The binder covered a patch of a bacterial SET domain-containing protein made of a short strand, several loops and nearby helices. On this surface, exposed backbone lay among tyrosine rings and the long, charged side chains of arginine and glutamate.

Target sequence: MASSNLYDIRIKKTEAGLGLVSFSFIKKGKTIIEYVGHRVSTKNDLRNRYIFNVNKRIDIDGSPRWNKARYINHSCRPNCEALERRGRIFIVSKRSIQSGEELLFNYGKEYFDEYIKTSGCCCEKCN

Starting binder, a minibinder of 68 residues: QEVVPVDEMSAMEQIVEFVMNLRRVLKRGKISEAEKKRLKKAFHASRRNGDYKEAKRLHREVQALANQ

Structure prediction before any mutation:
């Protein structure tokens, strides 16, 4: 994980809950961290909230605590995006990220509709 | 029977876990559909208004029902 040491990324506690915060300046288009976990077959049709679909055959179960990317919260106006590269999922900056900014990516419409839309999402366009 | 402290969860984890626990307690007959709707609305309003103490109280209440 040598490349994961380029940026000072910390889990930070707020009144709203834990989030993942950069204490480094990150230019646009940079790979920040990988979404990691147990690779499982999509045939298992797992439905826990840490399941990240990679492709037609593979999901990643990101529930292990060593997957720091599980602490990245949702935003409808994200500063990061999740990109698939050769069967792996990387969190990549969509714009420059200042020190002190929370990392945020869009969890996708399916997750949003299932868990966020009806549960008090902080997004301005929900409800 | 395992209980994860809400203070060890991300904001998203708290929301998702609350919804999952509401579904469990409804399915097990511990609450009615009307009670589920009321609890979900109260939780949503609490978080939207920044009343995170109330949101955590509701989370723990539903979590306790889910673990009975």

All structures and outcomes here came from computational prediction, and none was measured in an assay.

At the start, binder M9, A11 and M12 hydrogen-bonded through their backbone to target L18 or N73. The binder's first helix ran across target R49, Y50 and Y115, while its second and third helices reached the target around S119 and A16. Each step swapped one or more binder residues in the template, meaning the best design so far.

## Step 1: H44Q

H44Q was likely a wash for predicted binding. Histidine 44, in the binder's second helix, lay against target S119, and glutamine did the same. Both are polar and of moderate size, so this contact apparently did not need a ring. The starting design remained the template.

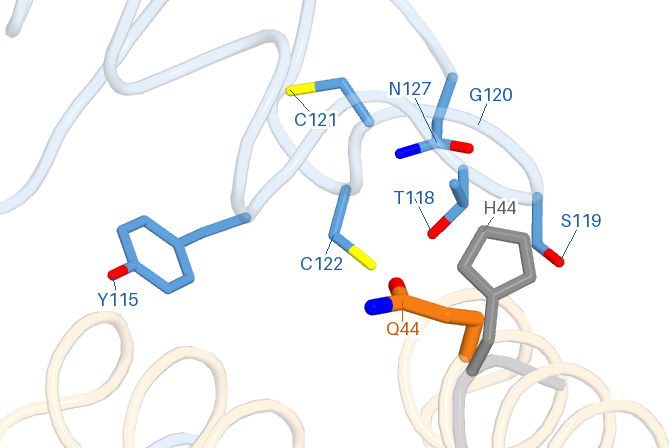
H44Q near target T118, S119 and G120, with the old side chain in gray, the new one in orange and target residues in blue. These views use one predicted model apiece and draw its polar contacts as dashes; a bond that most other predictions lack is treated as absent in the text.

## Step 2: D7P, E13L and Q14L

Set against the template, D7P, E13L and Q14L together were predicted to be far worse. The variant could not be placed on the target with confidence, leaving no new contacts to read. In the template, E13 in the first helix had formed a salt bridge with target R70 and a hydrogen bond to Y50, neither of which a leucine side chain can make. Q14 had grazed target A16 and G17, and D7, in the opening loop, had grazed K13 and L18. Any of the swaps could have been responsible, and none was kept.

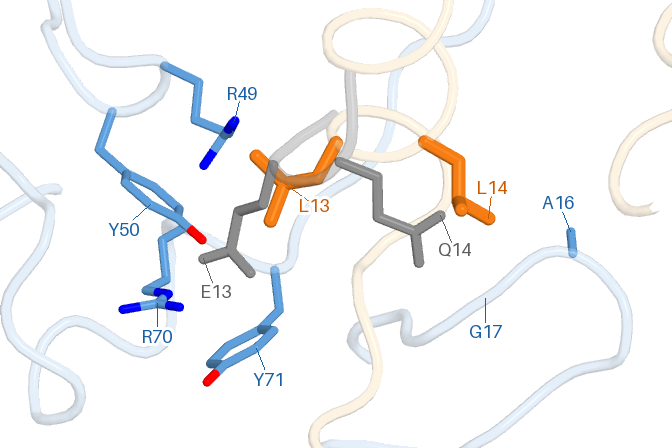
E13L and Q14L near target A16, G17, R49, Y50 and R70.

## Step 3: E13A and K40S

The variant with E13A and K40S was a better predicted binder than the template. Alanine gave up the bonds to target R70 and Y50 but still rested against R49 and Y50. In the second helix, K40 had only brushed target T118 and S119, and serine made no lasting contact. Binder V4 and M9 gained contact with target R49, and M20 with N48, while S10 left L18.

A smaller residue at 13 may have let the helix settle differently, although the swaps were not tested apart. The salt bridge was evidently dispensable, and this variant became the template.

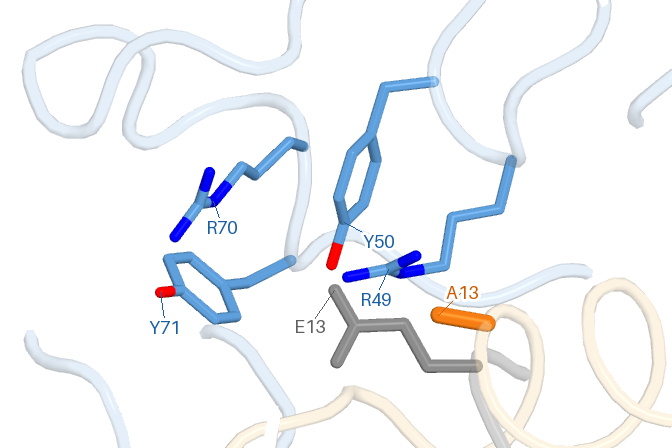
E13A near target R49, Y50, R70 and Y71.

## Step 4: V4K, I15D and V16W

V4K, I15D and V16W were a predicted setback. V4 had leaned on target R49, whereas lysine brought a positive charge close to R49, R65 and R70. In the first helix, aspartate 15 kept isoleucine's contact with target S119, adding a backbone hydrogen bond there and contact with I116. Tryptophan 16 retained valine's contacts with target R49, Y111 and Y115 and also reached R47 and N48.

Meanwhile, binder A11 lost its backbone bond to target L18. Charge repulsion or displacement by the bulky ring may have outweighed the added contacts. The template stood.

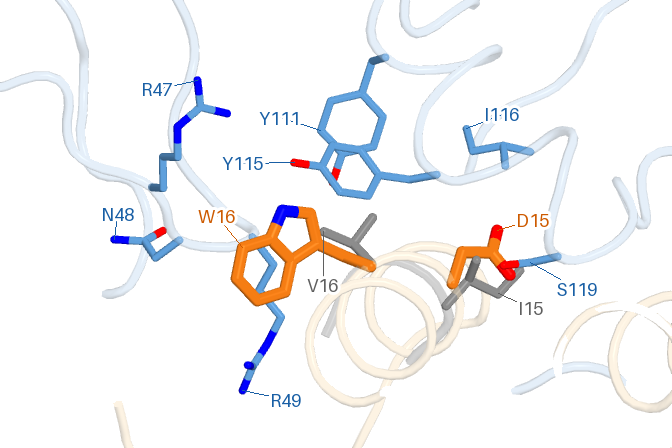
V16W and I15D near target R47, N48, R49, Y115, I116 and S119.

## Step 5: D7T and I15Q

Compared with the template, D7T with I15Q came out worse in the prediction. Threonine lost aspartate's faint contact with target K13 and L18. Glutamine no longer sat against target S119 as isoleucine had, and only skimmed G120 and C122. Binder V4 also left target R49, and A13 left R49 and Y50. Both polar replacements for I15 had now appeared in poorer designs, hinting at a preference for a nonpolar residue, though neither came alone. The swaps were dropped.

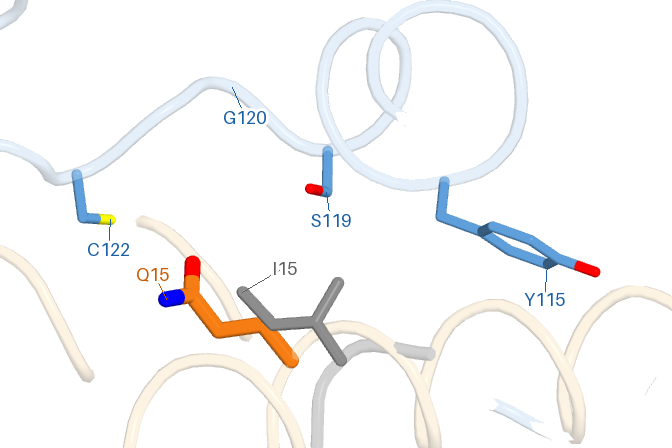
I15Q near target Y115, S119, G120 and C122.

## Step 6: M20L

The M20L variant was expected to bind the target better than the template did. Methionine, in the first helix, had touched target R47, N48, R49 and Y115, and leucine kept all but R49. The contacts alone did not explain the gain. Leucine is less flexible and favors helices, so it may have offered a steadier nonpolar surface to the ring of Y115. M20L joined the template.

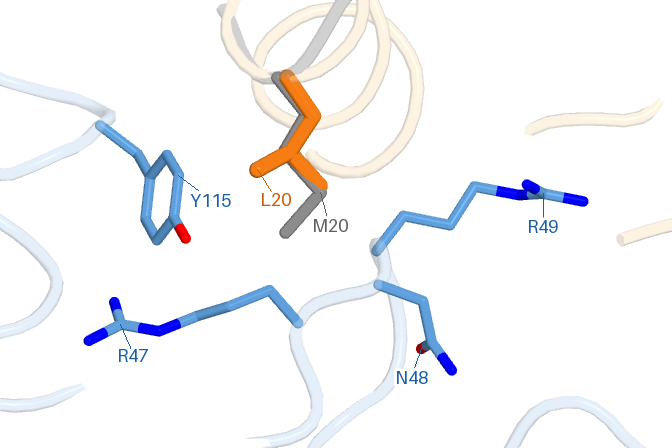
M20L near target R47, N48, R49 and Y115.

## Step 7: L20M and H44N

L20M with H44N was likely a setback for predicted binding. The restored methionine touched target N48 and Y115 but missed R47. In this template, H44 lay against target T118 and S119 and hydrogen-bonded to both the side chain and backbone of S119. Asparagine kept only its contact with S119 and the backbone bond. Undoing the favorable leucine swap could by itself explain the result, so little could be concluded about asparagine. Neither swap was kept.

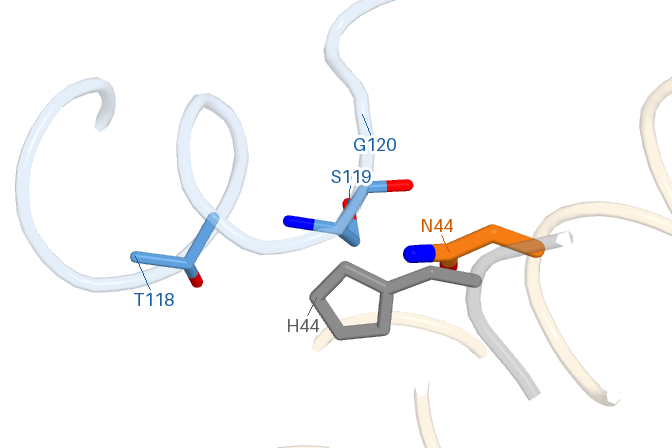
H44N near target T118, S119 and G120.

## Step 8: M9I, H44N and H59F

Against the template, the combination of M9I, H44N and H59F was computed to be far better. Isoleucine 9 preserved the backbone pairing with target L18 while losing methionine's contact with R49. Asparagine 44 gave up histidine's bond to the S119 side chain but hydrogen-bonded to the backbone of both target T118 and S119. Position 59, in the third helix, had no steady contact with the target before or after.

The branched isoleucine may have favored an extended backbone beside L18, and phenylalanine may have altered the binder's own packing. No swap could be credited individually, and all three entered the template.

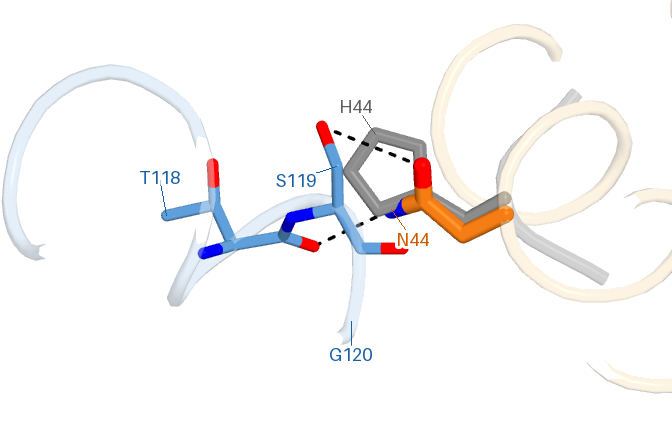
H44N near target T118, S119 and G120.

## Step 9: E17Q and R48Q

The variant carrying E17Q and R48Q was about as good a predicted binder as the template. E17, in the first helix, had lain along target R49 and formed a salt bridge with it. Glutamine stayed alongside and made a hydrogen bond instead, which may have been an adequate substitute. Binder position 48, in the second helix, remained at the fringe near target G120 with either residue. The template was unchanged.

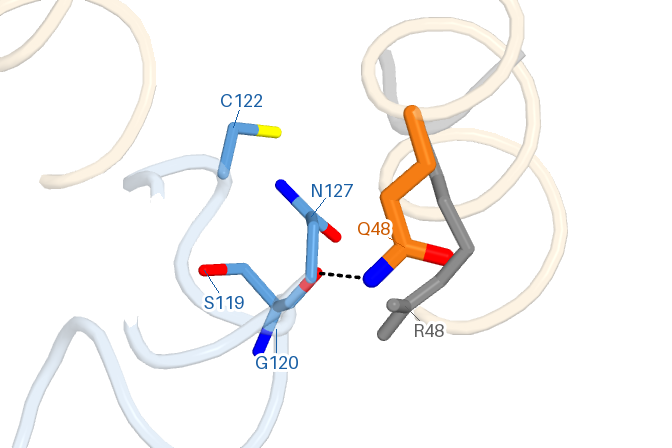
Binder R48Q near target S119, G120, C122 and N127.

## Step 10: D7F

D7F was a predicted setback. Aspartate had lightly touched target K13 and L18, while phenylalanine brushed only L18. Binder N44 lost its bond to the backbone of target S119, although L20 regained R47 and K56 bonded to the backbone of E15. The swap probably traded a loose attraction to the lysine for an exposed ring with little to rest on. D7 was retained.

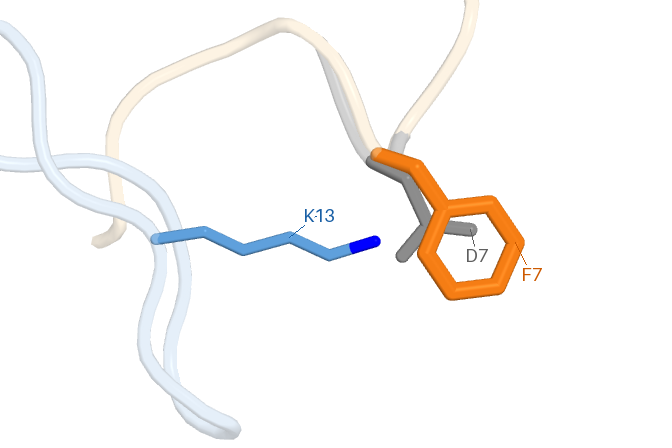
D7F near target K13.

## Step 11: D7P, E17I and Y52F

Relative to the template, D7P, E17I and Y52F were modelled as far worse. Proline still grazed target K13 and L18, and phenylalanine 52, in the third helix, lay on target E15 and A16 as tyrosine had. Isoleucine 17 touched target R49 but could offer it neither a charge nor a side-chain hydrogen bond. Binder V4, A13 and L20 lost contact with target R49, Y50 and N48, respectively. Removing both acidic side chains was a plausible cause, though unproven, and the variant was set aside.

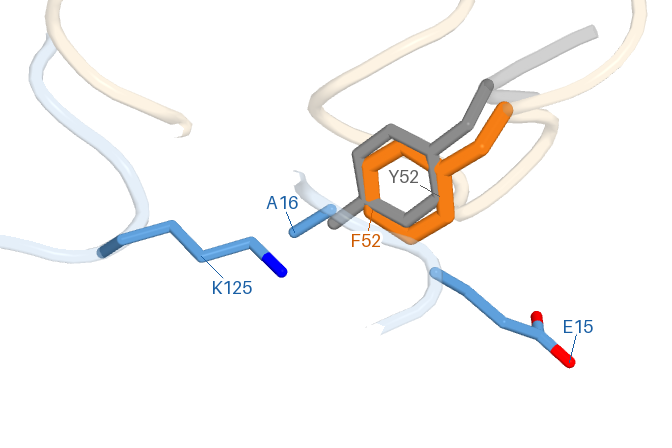
Y52F near target E15, A16 and K125.

## Step 12: N44Q and Y52F

With N44Q and Y52F, the design was expected to bind about as well as the template. Glutamine stayed against target S119 but lost asparagine's bonds to the backbone of T118 and S119. Phenylalanine again preserved the contacts with target E15 and A16. The tyrosine hydroxyl therefore seemed dispensable, pointing to D7P or E17I as the likelier trouble in step 11. The template kept N44 and Y52.

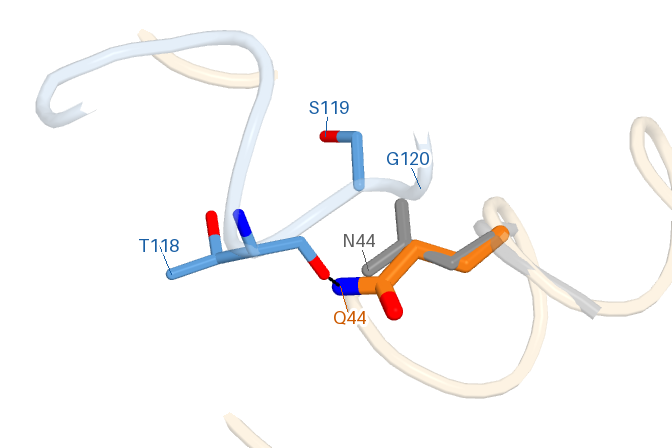
N44Q near target T118, S119 and G120.

## Step 13: N44L

N44L was likely another wash in predicted binding. Leucine could not reproduce asparagine's hydrogen bonds, but it rested on target S119 and G120, while binder S40 gained a bond to the backbone of T118. With polar and nonpolar residues both tolerated here, asparagine's bonds looked an unlikely explanation for the large gain in step 8. The template stayed as it was.

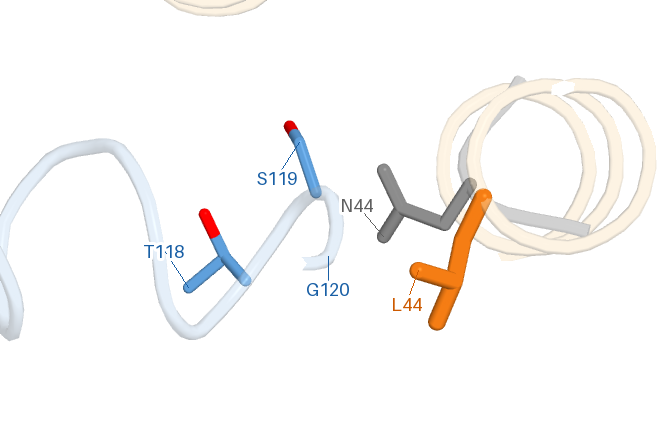
N44L near target T118, S119 and G120.

## Step 14: E8Q and K56R

Beside the template, E8Q with K56R was predicted to be roughly equivalent. Position 8, in the opening loop, made only glancing contact with target L18 and Y71 as either residue. In the third helix, arginine 56 hydrogen-bonded to the backbone of target E15, which lysine had merely brushed. Such an edge bond competes with water, which may be why no benefit showed. Neither swap was carried forward.

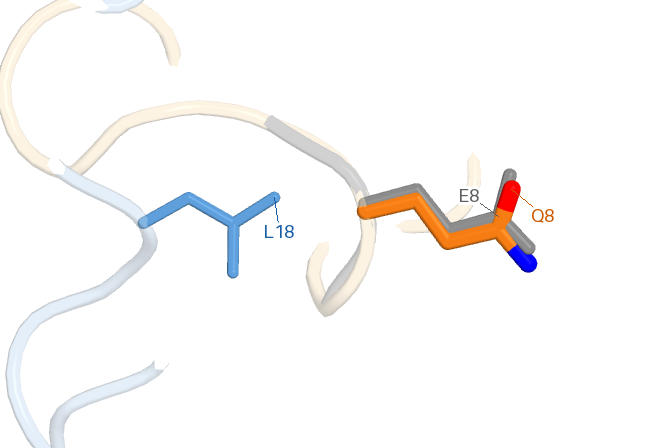
E8Q near target L18.

## Step 15: E17R

The E17R variant was a far worse predicted binder than the template. The salt bridge with target R49 gave way to two positive charges close together. Binder V4, A13 and L20 lost their contacts with target R49, Y50 and N48, just as in step 11. Since neutral glutamine had been tolerated, position 17 appeared to need a side chain able to accept a hydrogen bond from R49, and arginine probably repelled it instead. E17 stayed.

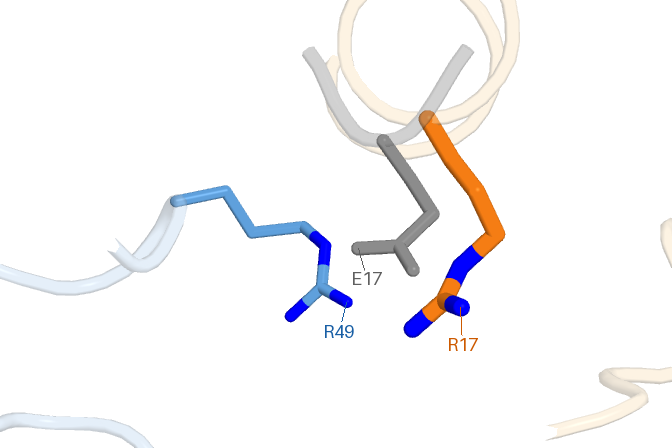
E17R near target R49.

## Step 16: A13V

A13V was a setback in the prediction. Alanine had touched target Y50, and valine reached R49 as well. Binder S10 gained a hydrogen bond to target N73, but V4 lost contact with R49. Valine is wider near the backbone and less suited to a helix, so it may have disturbed a close fit. This agreed with the earlier hint that a small residue suited the site, and A13 was retained.

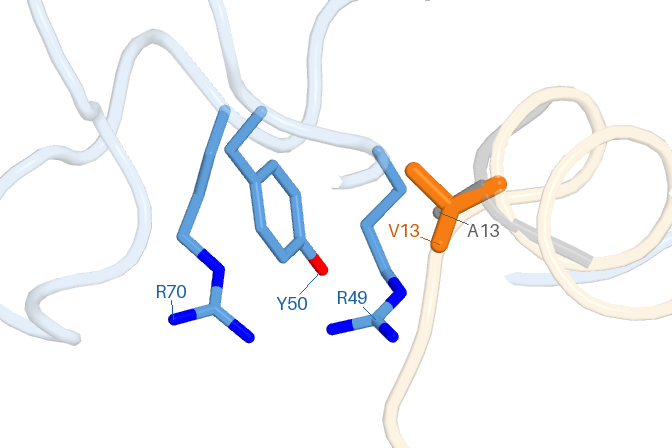
A13V near target R49, Y50 and R70.

## Step 17: E8R

Weighed against the template, E8R was computed to be about the same. Arginine skimmed target L18 and Y71 as glutamate had. Elsewhere, binder L20 regained target R47, and N44 lost its bond to the S119 backbone. Unlike position 17, position 8 had no charged partner, which probably explained why it tolerated a charge reversal. The swap was not adopted.

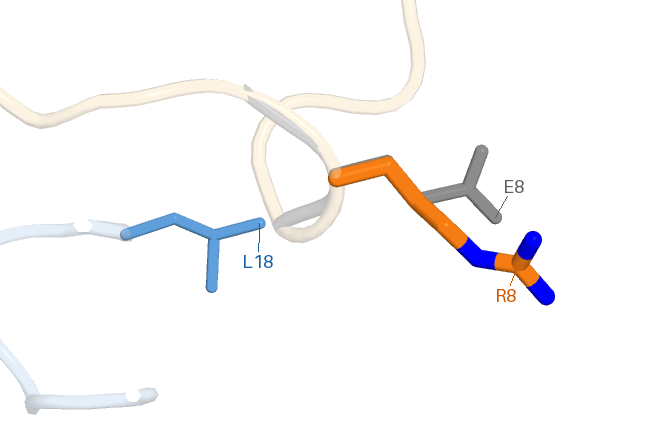
E8R near target L18.

## Step 18: Q14H and L20M

The variant with Q14H and L20M was expected to bind far worse than the template. No reliable bound arrangement emerged. In the template, L20 had rested on target N48 and Y115, and Q14 had lightly touched A16 and G17. Earlier designs had docked with methionine at 20, whereas both variants that replaced Q14 failed to dock confidently. This cast suspicion on position 14, although its slight contacts gave no explanation and it was never changed alone. Both swaps were discarded.

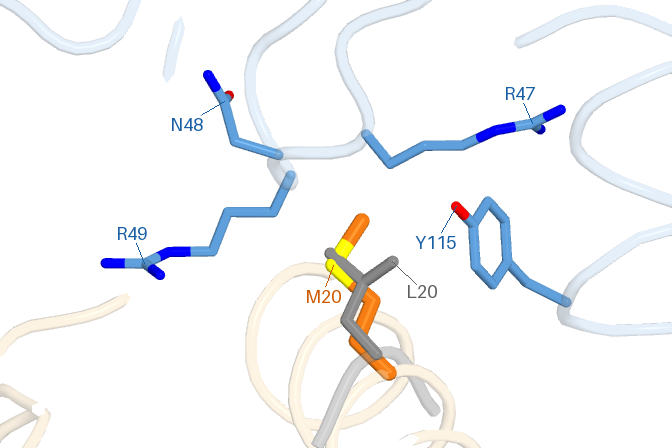
L20M near target R47, N48, R49 and Y115.

## Step 19: D7E

D7E was likely a wash for predicted binding. Glutamate kept both the negative charge and the light contact with target K13 and L18. Every variant with an uncharged residue at 7 had fared worse, though only D7F was tested alone, so charge seemed to matter more than length. The template was left unchanged.

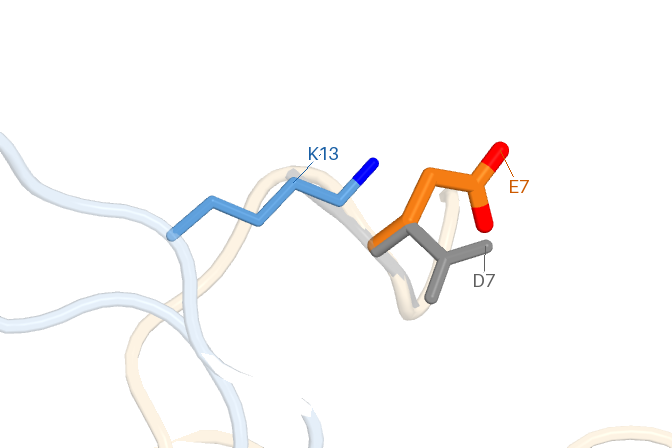
D7E near target K13.

## What the target favored

The best design was the one from step 8, carrying M9I, E13A, M20L, K40S, H44N and H59F. It was predicted to bind far better than the start, with a confidently modelled interface.

Final binder: QEVVPVDEISAMAQIVEFVLNLRRVLKRGKISEAEKKRLSKAFNASRRNGDYKEAKRLFREVQALANQ

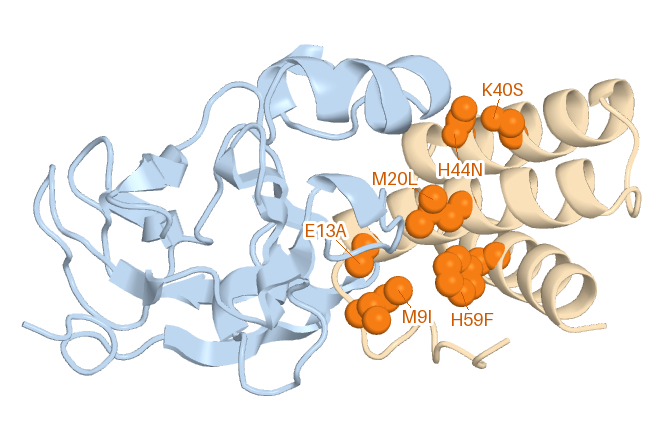
The whole final complex, with the target in pale blue, the binder in pale orange and side chains that differ from the start as orange spheres.

The predictions favored a binder anchored by backbone hydrogen bonds, from I9 and A11 to target L18 and from A11 and M12 to target N73. Binder M12 also nestled among target H74, Y107 and I116. Along the first helix, nonpolar V16, V19 and L20 covered target Y115, with leucine preferred over methionine at 20. Small A13 suited target Y50, and an acid or amide at 17 suited target R49.

Binder R23 paired with target E114 and binder R47 bonded to the backbone of target A16, though neither was varied. Position 52 accepted either tyrosine or phenylalanine against target E15 and A16, and positions 8 and 44 tolerated varied side chains.

The predictions also favored an acid at 7 and, less certainly, keeping Q14, a nonpolar residue at 15 and a modest one at 16. They argued against valine at 13 and, most clearly, against placing a positive charge beside target R49.